# Changes to a nanobody against a Rhodanobacter TIGR03067 domain-containing protein

Target, the TIGR03067 domain-containing protein: MPHTHDTFAADASARDLAALQGTWEQVDFEENGVANPPDIHGAPGAITVIRGQHFEVRTIEGGLLLEGSFEIDASATPKAITWTDSMGSDAGKPLPAIYTLDGDRFVFIASDEGMPRPQVFRTTQGQTMRSFVRK

Starting nanobody, numbered sequentially along its chain: QVQLQESGGGLVQAGGSLRLSCAASGSDISNSMMTWYRQAPGKQREWVATMTGSGTKYYASSVEGRFTLSRDNAKNTVYLQMNSLKPEDTAVYYCNLDRMPMSYWGQGTQVTVSS

Predicted complex (target, then binder):
């Protein structure tokens, strides 16, 4: 049977999801239009681990700081990612973002709850951007 | 809309104690990572202590044993009990509610420790 447009979109997201798997180190942070304020996600030795559609942020000693889930749509323009933080059994609110993924570099910019999904990779009030390299 | 308000700062003699409060509105802190940072004049903001949504606590080595995090979920407030204060603890202390994408900050509260 021939593939549909929905099948092609799922294939693109599956390819990006596979490329996202692994361990990432945050190397840049921008928030509310301010570059590089100190941030625990980018503290020395901190890592972000992606496994499936799950993320964890951990200290150099392996201590869990933060975890949650995400969903991507690689067929969107810009490519869309939606983050949902959770700890234990509770779910957080989904936060809309866009991303780029280029080999060993991953960048996302997110908007606060109730704001439109970002369209450009430059923060304004209510937005956060994080840049990662593969470890 | 998430808002954080710190309070409890002030002037204290070395060896003294202070309790900082961070009251949150617009988000339930019971499942949130809550962090204290501090910034002394002319220095970068530095991490002090973190309480995860599950209640696990982490401390910077410079404050471990002297500072204690706690949380009152009914008041939607996190506390930093600071004991055995030293002049090097002098800084503006900032409360932060952290999520994977977004980070929320209070306005800060001044702590001054005199010798």
């Amino acid at each position: 049977m021939p593939h549909t447009h929905d099948t092609f979109a799922a294939d693109a997201s599956a390819r990006d999801l596979a490329a996202l798997q692994g361990t990432w180190e945050q190397v840049d942070f921008e928030e509310n239009g301010v570059a590089n304020p100190p941030d625990i996600h980018g503290a020395p030795g901190a890592i972000t681990v992606i496994r499936g559609q799950h993320f964890e942020v951990r200290t150099i000693e392996g201590g869990l700081l933060l975890e949650g889930s995400f969903e991507i749509d690689a067929s969107a323009t810009p490519k869309a990612i939606t983050w949902t933080d959770s700890m234990g059994s509770d779910a957080g609110k989904p936060l809309p973002a866009i991303y780029t993924l280029d080999g060993d570099r991953f960048v996302f910019i997110a908007s606060d709850e109730g704001m439109p999904r970002p369209q450009v990779f430059r923060t304004t009030q209510g937005q956060t951007m994080r840049s990662f390299v593969r470890k | 809309q998430v808002q954080l308000q710190e309070s409890g700062g002030g002037l204290v003699q070395a060896g003294g104690s202070l309790r900082l409060s961070c009251a949150a509105s617009g988000s339930d802190i019971s499942n949130s990572m809550m962090t204290w940072y501090r910034q002394a004049p002319g220095k970068q903001r530095e991490w002090v202590a973190t309480m995860t949504g599950s209640g696990t606590k982490y401390y910077a080595s410079s404050v471990e044993g002297r500072f204690t995090l706690s949380r009152d979920n009914a008041k939607n407030t996190v506390y930093l009990q600071m004991n055995s204060l030293k002049p090097e603890d002098t800084a503006v202390y900032y409360c932060n509610l952290d999520r994977m994408p977004m980070s929320y900050w209070g306005q800060g509260t001044q702590v001054t420790v005199s010798s």

All structures and binding outcomes described here were computed rather than measured.

## S32Y/M33L

With S32Y/M33L included, the binder was predicted to outbind the starting design. In CDR1, S32 had made no lasting contact, whereas Y32 lay against target D85 and D90 and hydrogen-bonded to both. L33 covered target L65 and L66, as methionine had. The tyrosine's reach offered a plausible explanation, although neither change was tested alone. Both were carried forward.

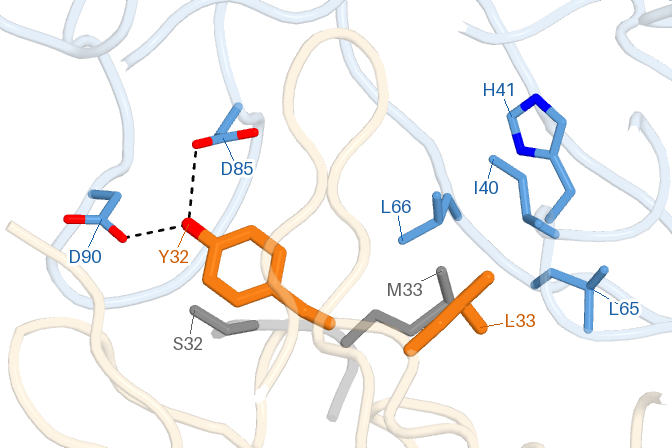
S32Y/M33L near target L65, L66, D85 and D90, with old side chains in gray, new ones in orange and target residues in blue. These views use one predicted model apiece and draw its polar contacts as dashes; only those that persist from model to model count as bonds in the text.

## T52I/S103P

T52I/S103P was strongly unfavorable for predicted binding relative to the best design so far. In CDR2, I52 still touched target L65. In CDR3, S103 had rested on target F29 and formed a backbone hydrogen bond to target T128, and proline lost both. Its lack of an amide hydrogen may have been responsible, but a cost from T52I could not be excluded.

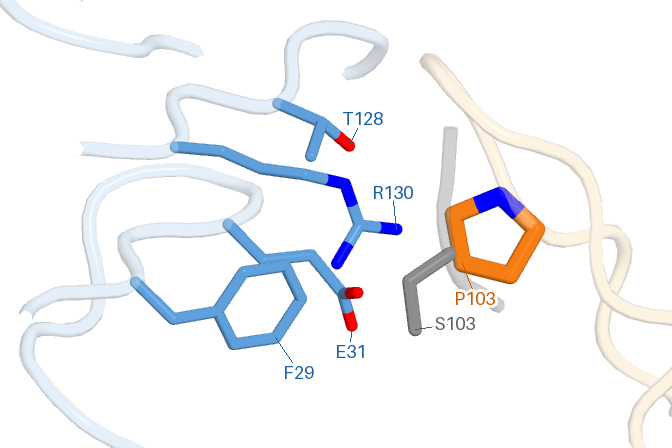
S103P beside target F29, E31, T128 and R130.

## P101H

The computed consequence of P101H for complex formation was a loss. Histidine preserved the contacts of this CDR3 position with target W83, L95 and F108, but not its backbone hydrogen bond to target R130. A larger, polar ring probably suited this hydrophobic patch less well than compact, rigid proline.

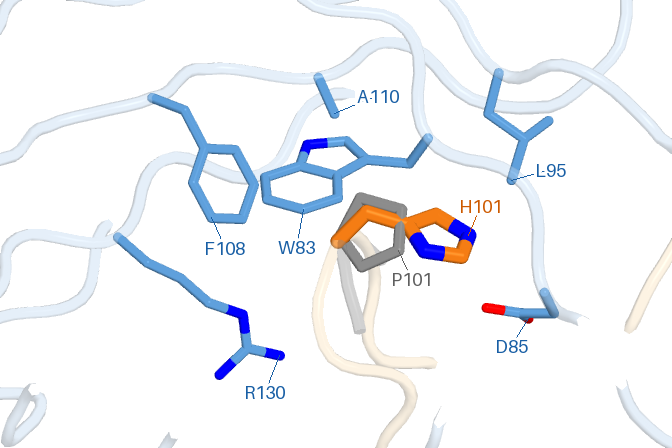
P101H among target W83, L95, F108 and R130.

## M100G/P101Q

In the case of M100G/P101Q, affinity was expected to decrease. Glycine gave up the contacts of binder M100 with target F55, W83, F108 and F132, while Q101 retained those of proline, and the nanobody shifted on the target. Vacating the aromatic pocket and loosening CDR3 could both have contributed.

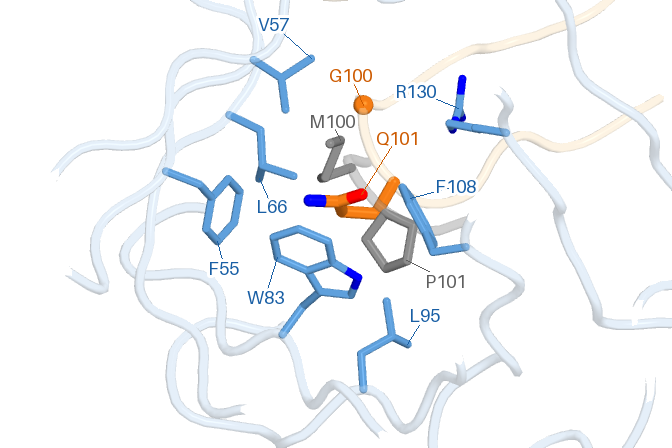
M100G/P101Q with target F55, W83, L95, F108 and R130.

## M102Q

With M102Q installed, the mutant was modelled as a roughly equivalent binder, and M102 was kept. Glutamine stayed against target A110 and S111 and added hydrogen bonds to target D112, G126, T128 and R130. These may only have repaid the cost of taking a polar group out of water.

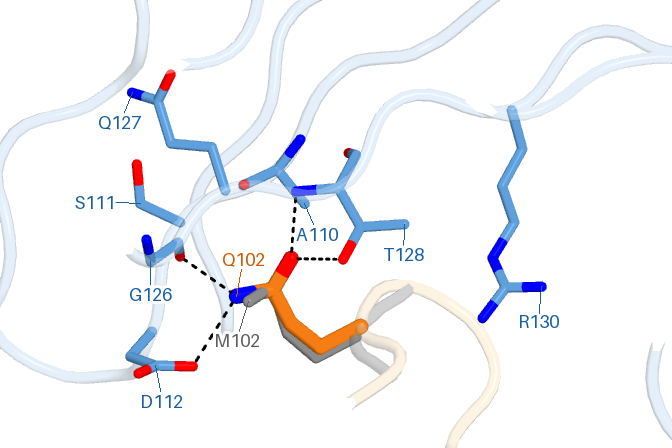
M102Q near target A110, S111, D112, G126 and T128.

## Y32R

Y32R probably made little difference to modelled binding, so Y32 remained. Arginine replaced the tyrosine's hydrogen bonds and packing at target D85 and D90 with salt bridges. This acidic pair apparently accepted either a neutral or a charged donor long enough to reach it.

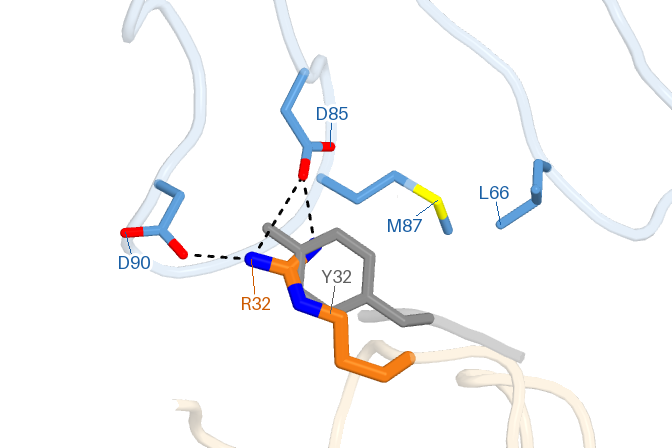
Y32R beside target D85, M87 and D90.

## L33F

When L33F was included, the binder was predicted to underperform the best design so far. F33 still met target L65 and L66, but binder W47 lost target G42 and A43, and binder T50 also parted from that glycine. The bulkier ring may have disturbed the fit against this target loop.

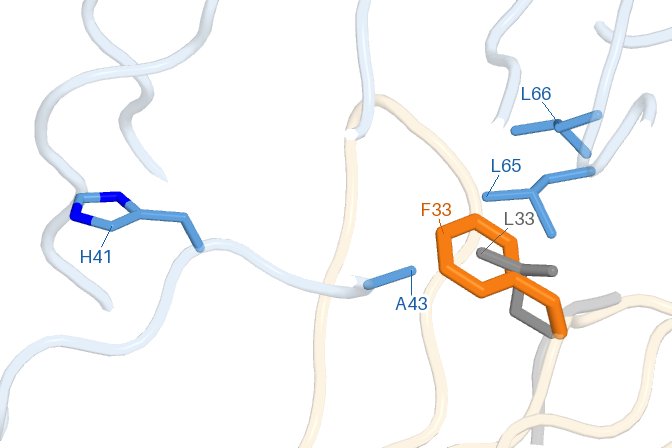
L33F with target H41, A43, L65 and L66.

## L33I

L33I was unfavorable for computed binding. Isoleucine touched target L65 and L66 just as leucine had, so the contacts did not explain the result. Branching closer to the backbone was one possible cause.

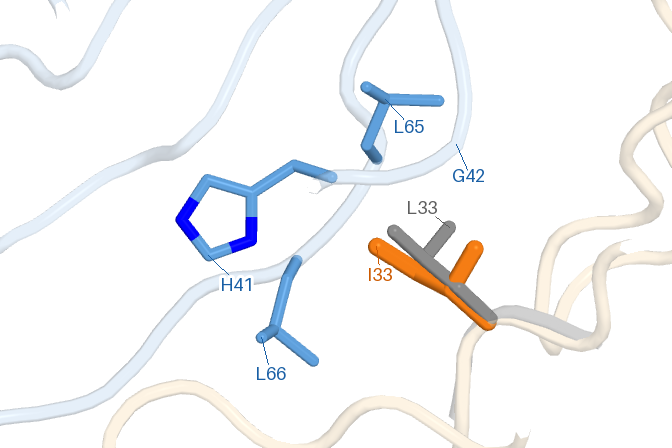
L33I near target H41, G42, L65 and L66.

## P101V

For complex formation, P101V brought a predicted loss. Valine kept target W83 and L95 and the backbone bond to target R130, but no longer reached target F108. Binder T52 and Y58 also left target L65. Hydrophobicity alone thus seemed insufficient, which pointed to the shape and backbone constraint of proline.

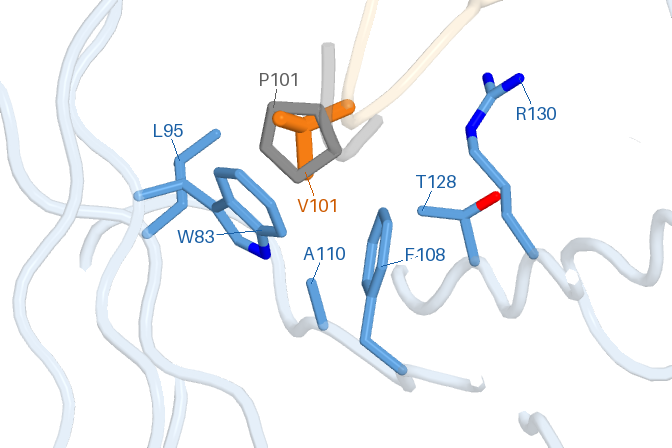
P101V among target W83, L95, F108 and R130.

## Y58L/R99H

Following Y58L/R99H, affinity was expected to stay about level, and neither change was adopted. In CDR2, L58 only grazed target T59 and L65, where tyrosine had rested. In CDR3, salt bridges from R99 to target D85 and D90 gave way to a histidine hydrogen bond with the former. Both positions appeared tolerant, although opposing effects might have cancelled.

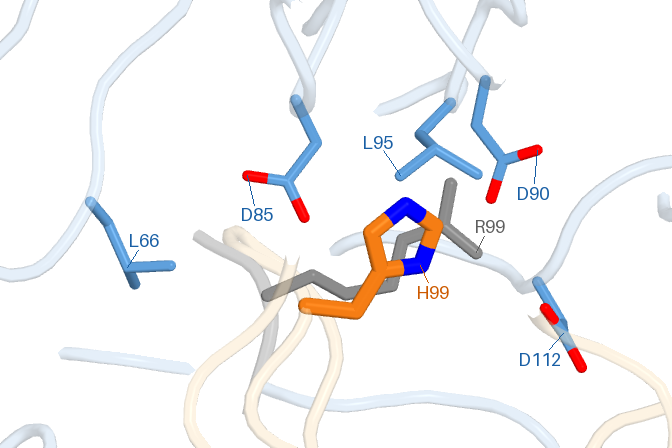
R99H beside target D85, D90 and L95.

## D98L

With D98L in place, the mutant was predicted to be a far inferior binder. The CDR3 aspartate had formed a hydrogen bond to target H41 and a salt bridge to target R130. Leucine exchanged these for contact with target L66, probably leaving the arginine's charge poorly compensated within the interface.

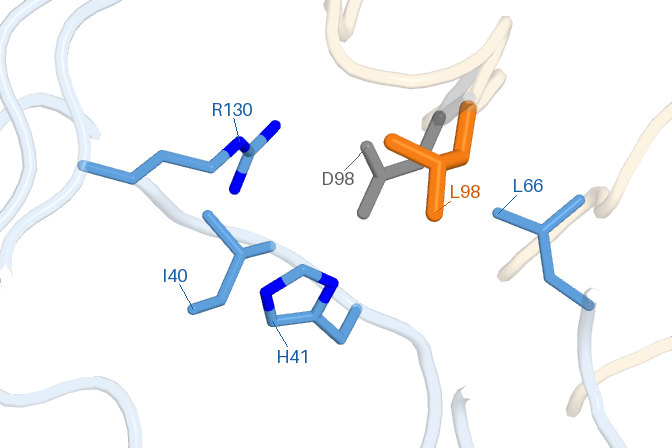
D98L with target H41, L66 and R130.

## S103H

S103H amounted to a probable impairment of modelled binding. Histidine kept the contact with target F29 and gained a hydrogen bond to target E31, but the backbone bond to target T128 disappeared, and binder M100 lost target F132. The new bond apparently did not make up for poorer seating of CDR3.

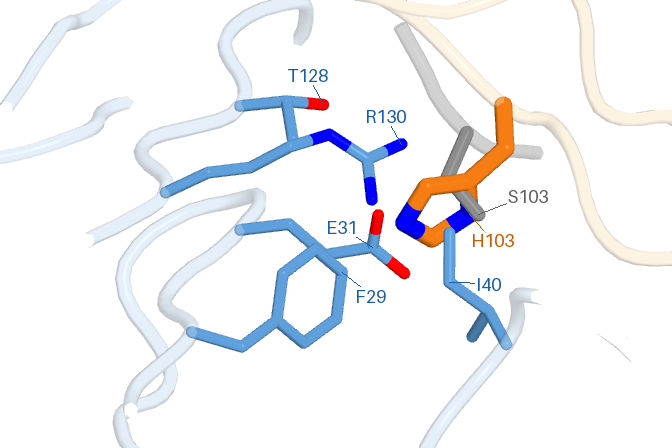
S103H near target F29, E31 and T128.

## N31S

With N31S included, predicted binding tracked the best design so far closely, and N31 was retained. This CDR1 asparagine had only skimmed the target loop from M87 to S89. Serine settled against target G88 and bonded to the backbone of target S89, contacts perhaps too peripheral to matter.

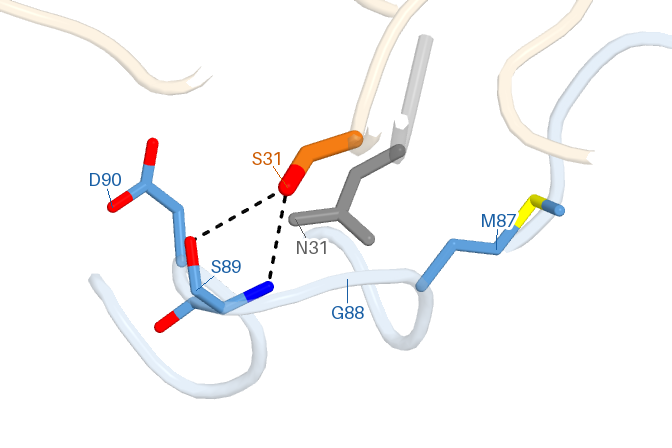
N31S beside target M87, G88, S89 and D90.

## G53P

G53P was favorable for predicted binding and was carried forward. The CDR2 glycine had lacked a stable partner, whereas proline lay against target M87. Added nonpolar contact and a stiffer loop may have outweighed losses elsewhere, including the hydrogen bond from binder D98 to target H41 and the salt bridge from binder R99 to target D90.

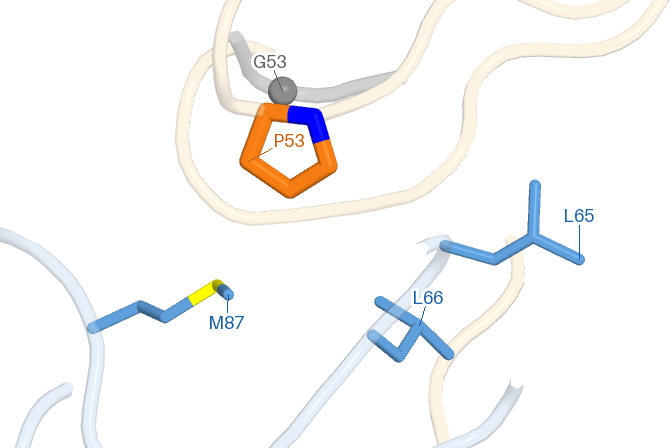
G53P with target L65, L66 and M87.

## Y32F/L33N

The computed consequence of Y32F/L33N was a large loss in binding. Lacking the hydroxyl, F32 no longer held target D85 and D90, while polar N33 scarcely reached target L65 and L66. Each change seemed chemically mismatched to its patch, and their shares of the loss could not be separated.

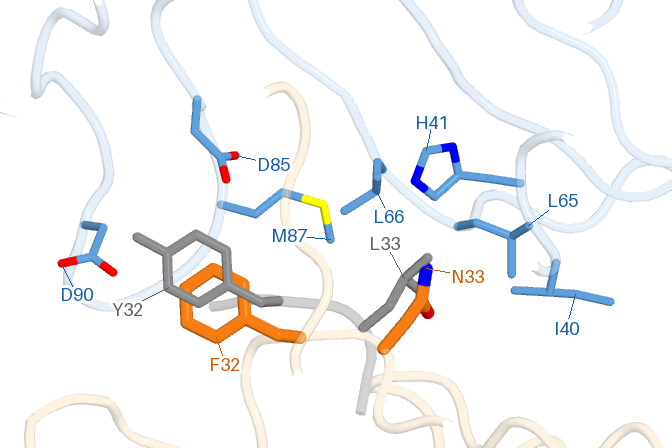
Y32F/L33N near target L65, L66, D85 and D90.

## S103R

In the case of S103R, affinity was expected to increase, and the change joined the best design so far. Arginine formed salt bridges with target E31 and D39 while remaining against target F29. Unlike proline or histidine, it preserved the backbone bond to target T128, suggesting that its long, flexible side chain reached the acids without unseating CDR3.

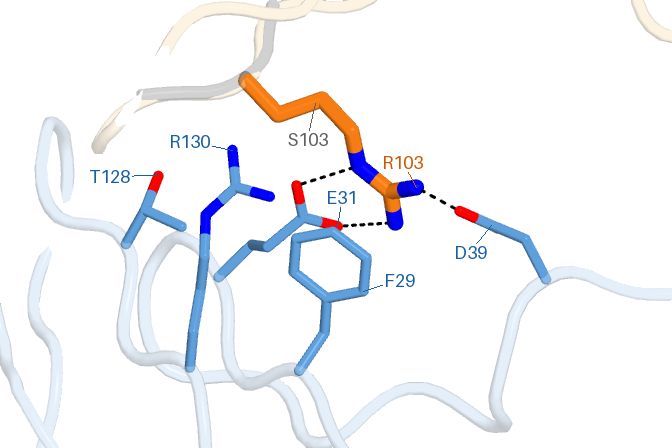
S103R among target F29, E31, D39 and T128.

## L33V/Y104P

With L33V/Y104P installed, the mutant was modelled as a much poorer binder. Binder L33 had covered target L65 and L66, and binder Y104 had hydrogen-bonded to target D112. The mutant could not be placed reliably on the target, so its contacts were unknown. A shorter side chain in CDR1, a distorted CDR3 backbone or both could have been responsible.

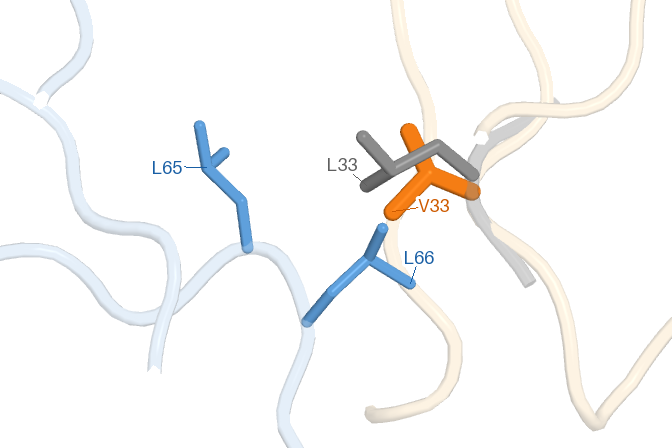
L33V laid onto the earlier design's pose, beside target L65 and L66.

## The final design and the target's preferences

The best design overall carried S32Y/M33L/G53P/S103R. It was predicted to bind far better than the starting nanobody, through a confidently modelled interface.

Final sequence: QVQLQESGGGLVQAGGSLRLSCAASGSDISNYLMTWYRQAPGKQREWVATMTPSGTKYYASSVEGRFTLSRDNAKNTVYLQMNSLKPEDTAVYYCNLDRMPMRYWGQGTQVTVSS

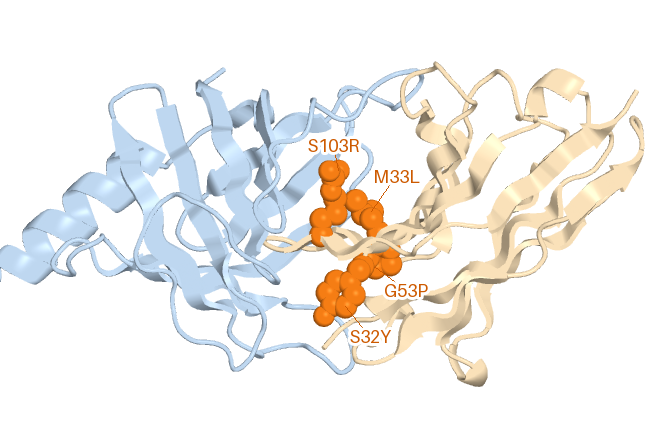
The whole final complex, with the target in pale blue, the binder in pale orange and side chains that differ from the start as orange spheres.

The predictions favored a binder whose CDR3 placed M100 and P101 against the target's hydrophobic F55, W83, L95 and F108, flanked by complementary charges: D98 for target R130, and R103 for target E31 and D39. In CDR1, they favored tyrosine or arginine at position 32 for target D85 and D90, and leucine at 33 for target L65 and L66. In CDR2, proline at 53 suited target M87. Binder positions 31 and 102, and 58 and 99 together, tolerated the alternatives tried without benefit.

The predictions argued against leucine at binder position 98, histidine or valine at 101, histidine at 103, and phenylalanine or isoleucine at 33. Paired changes also cast suspicion on removing the side chain at 100, losing the hydroxyl at 32, putting asparagine or valine at 33, and placing proline at 103 or 104.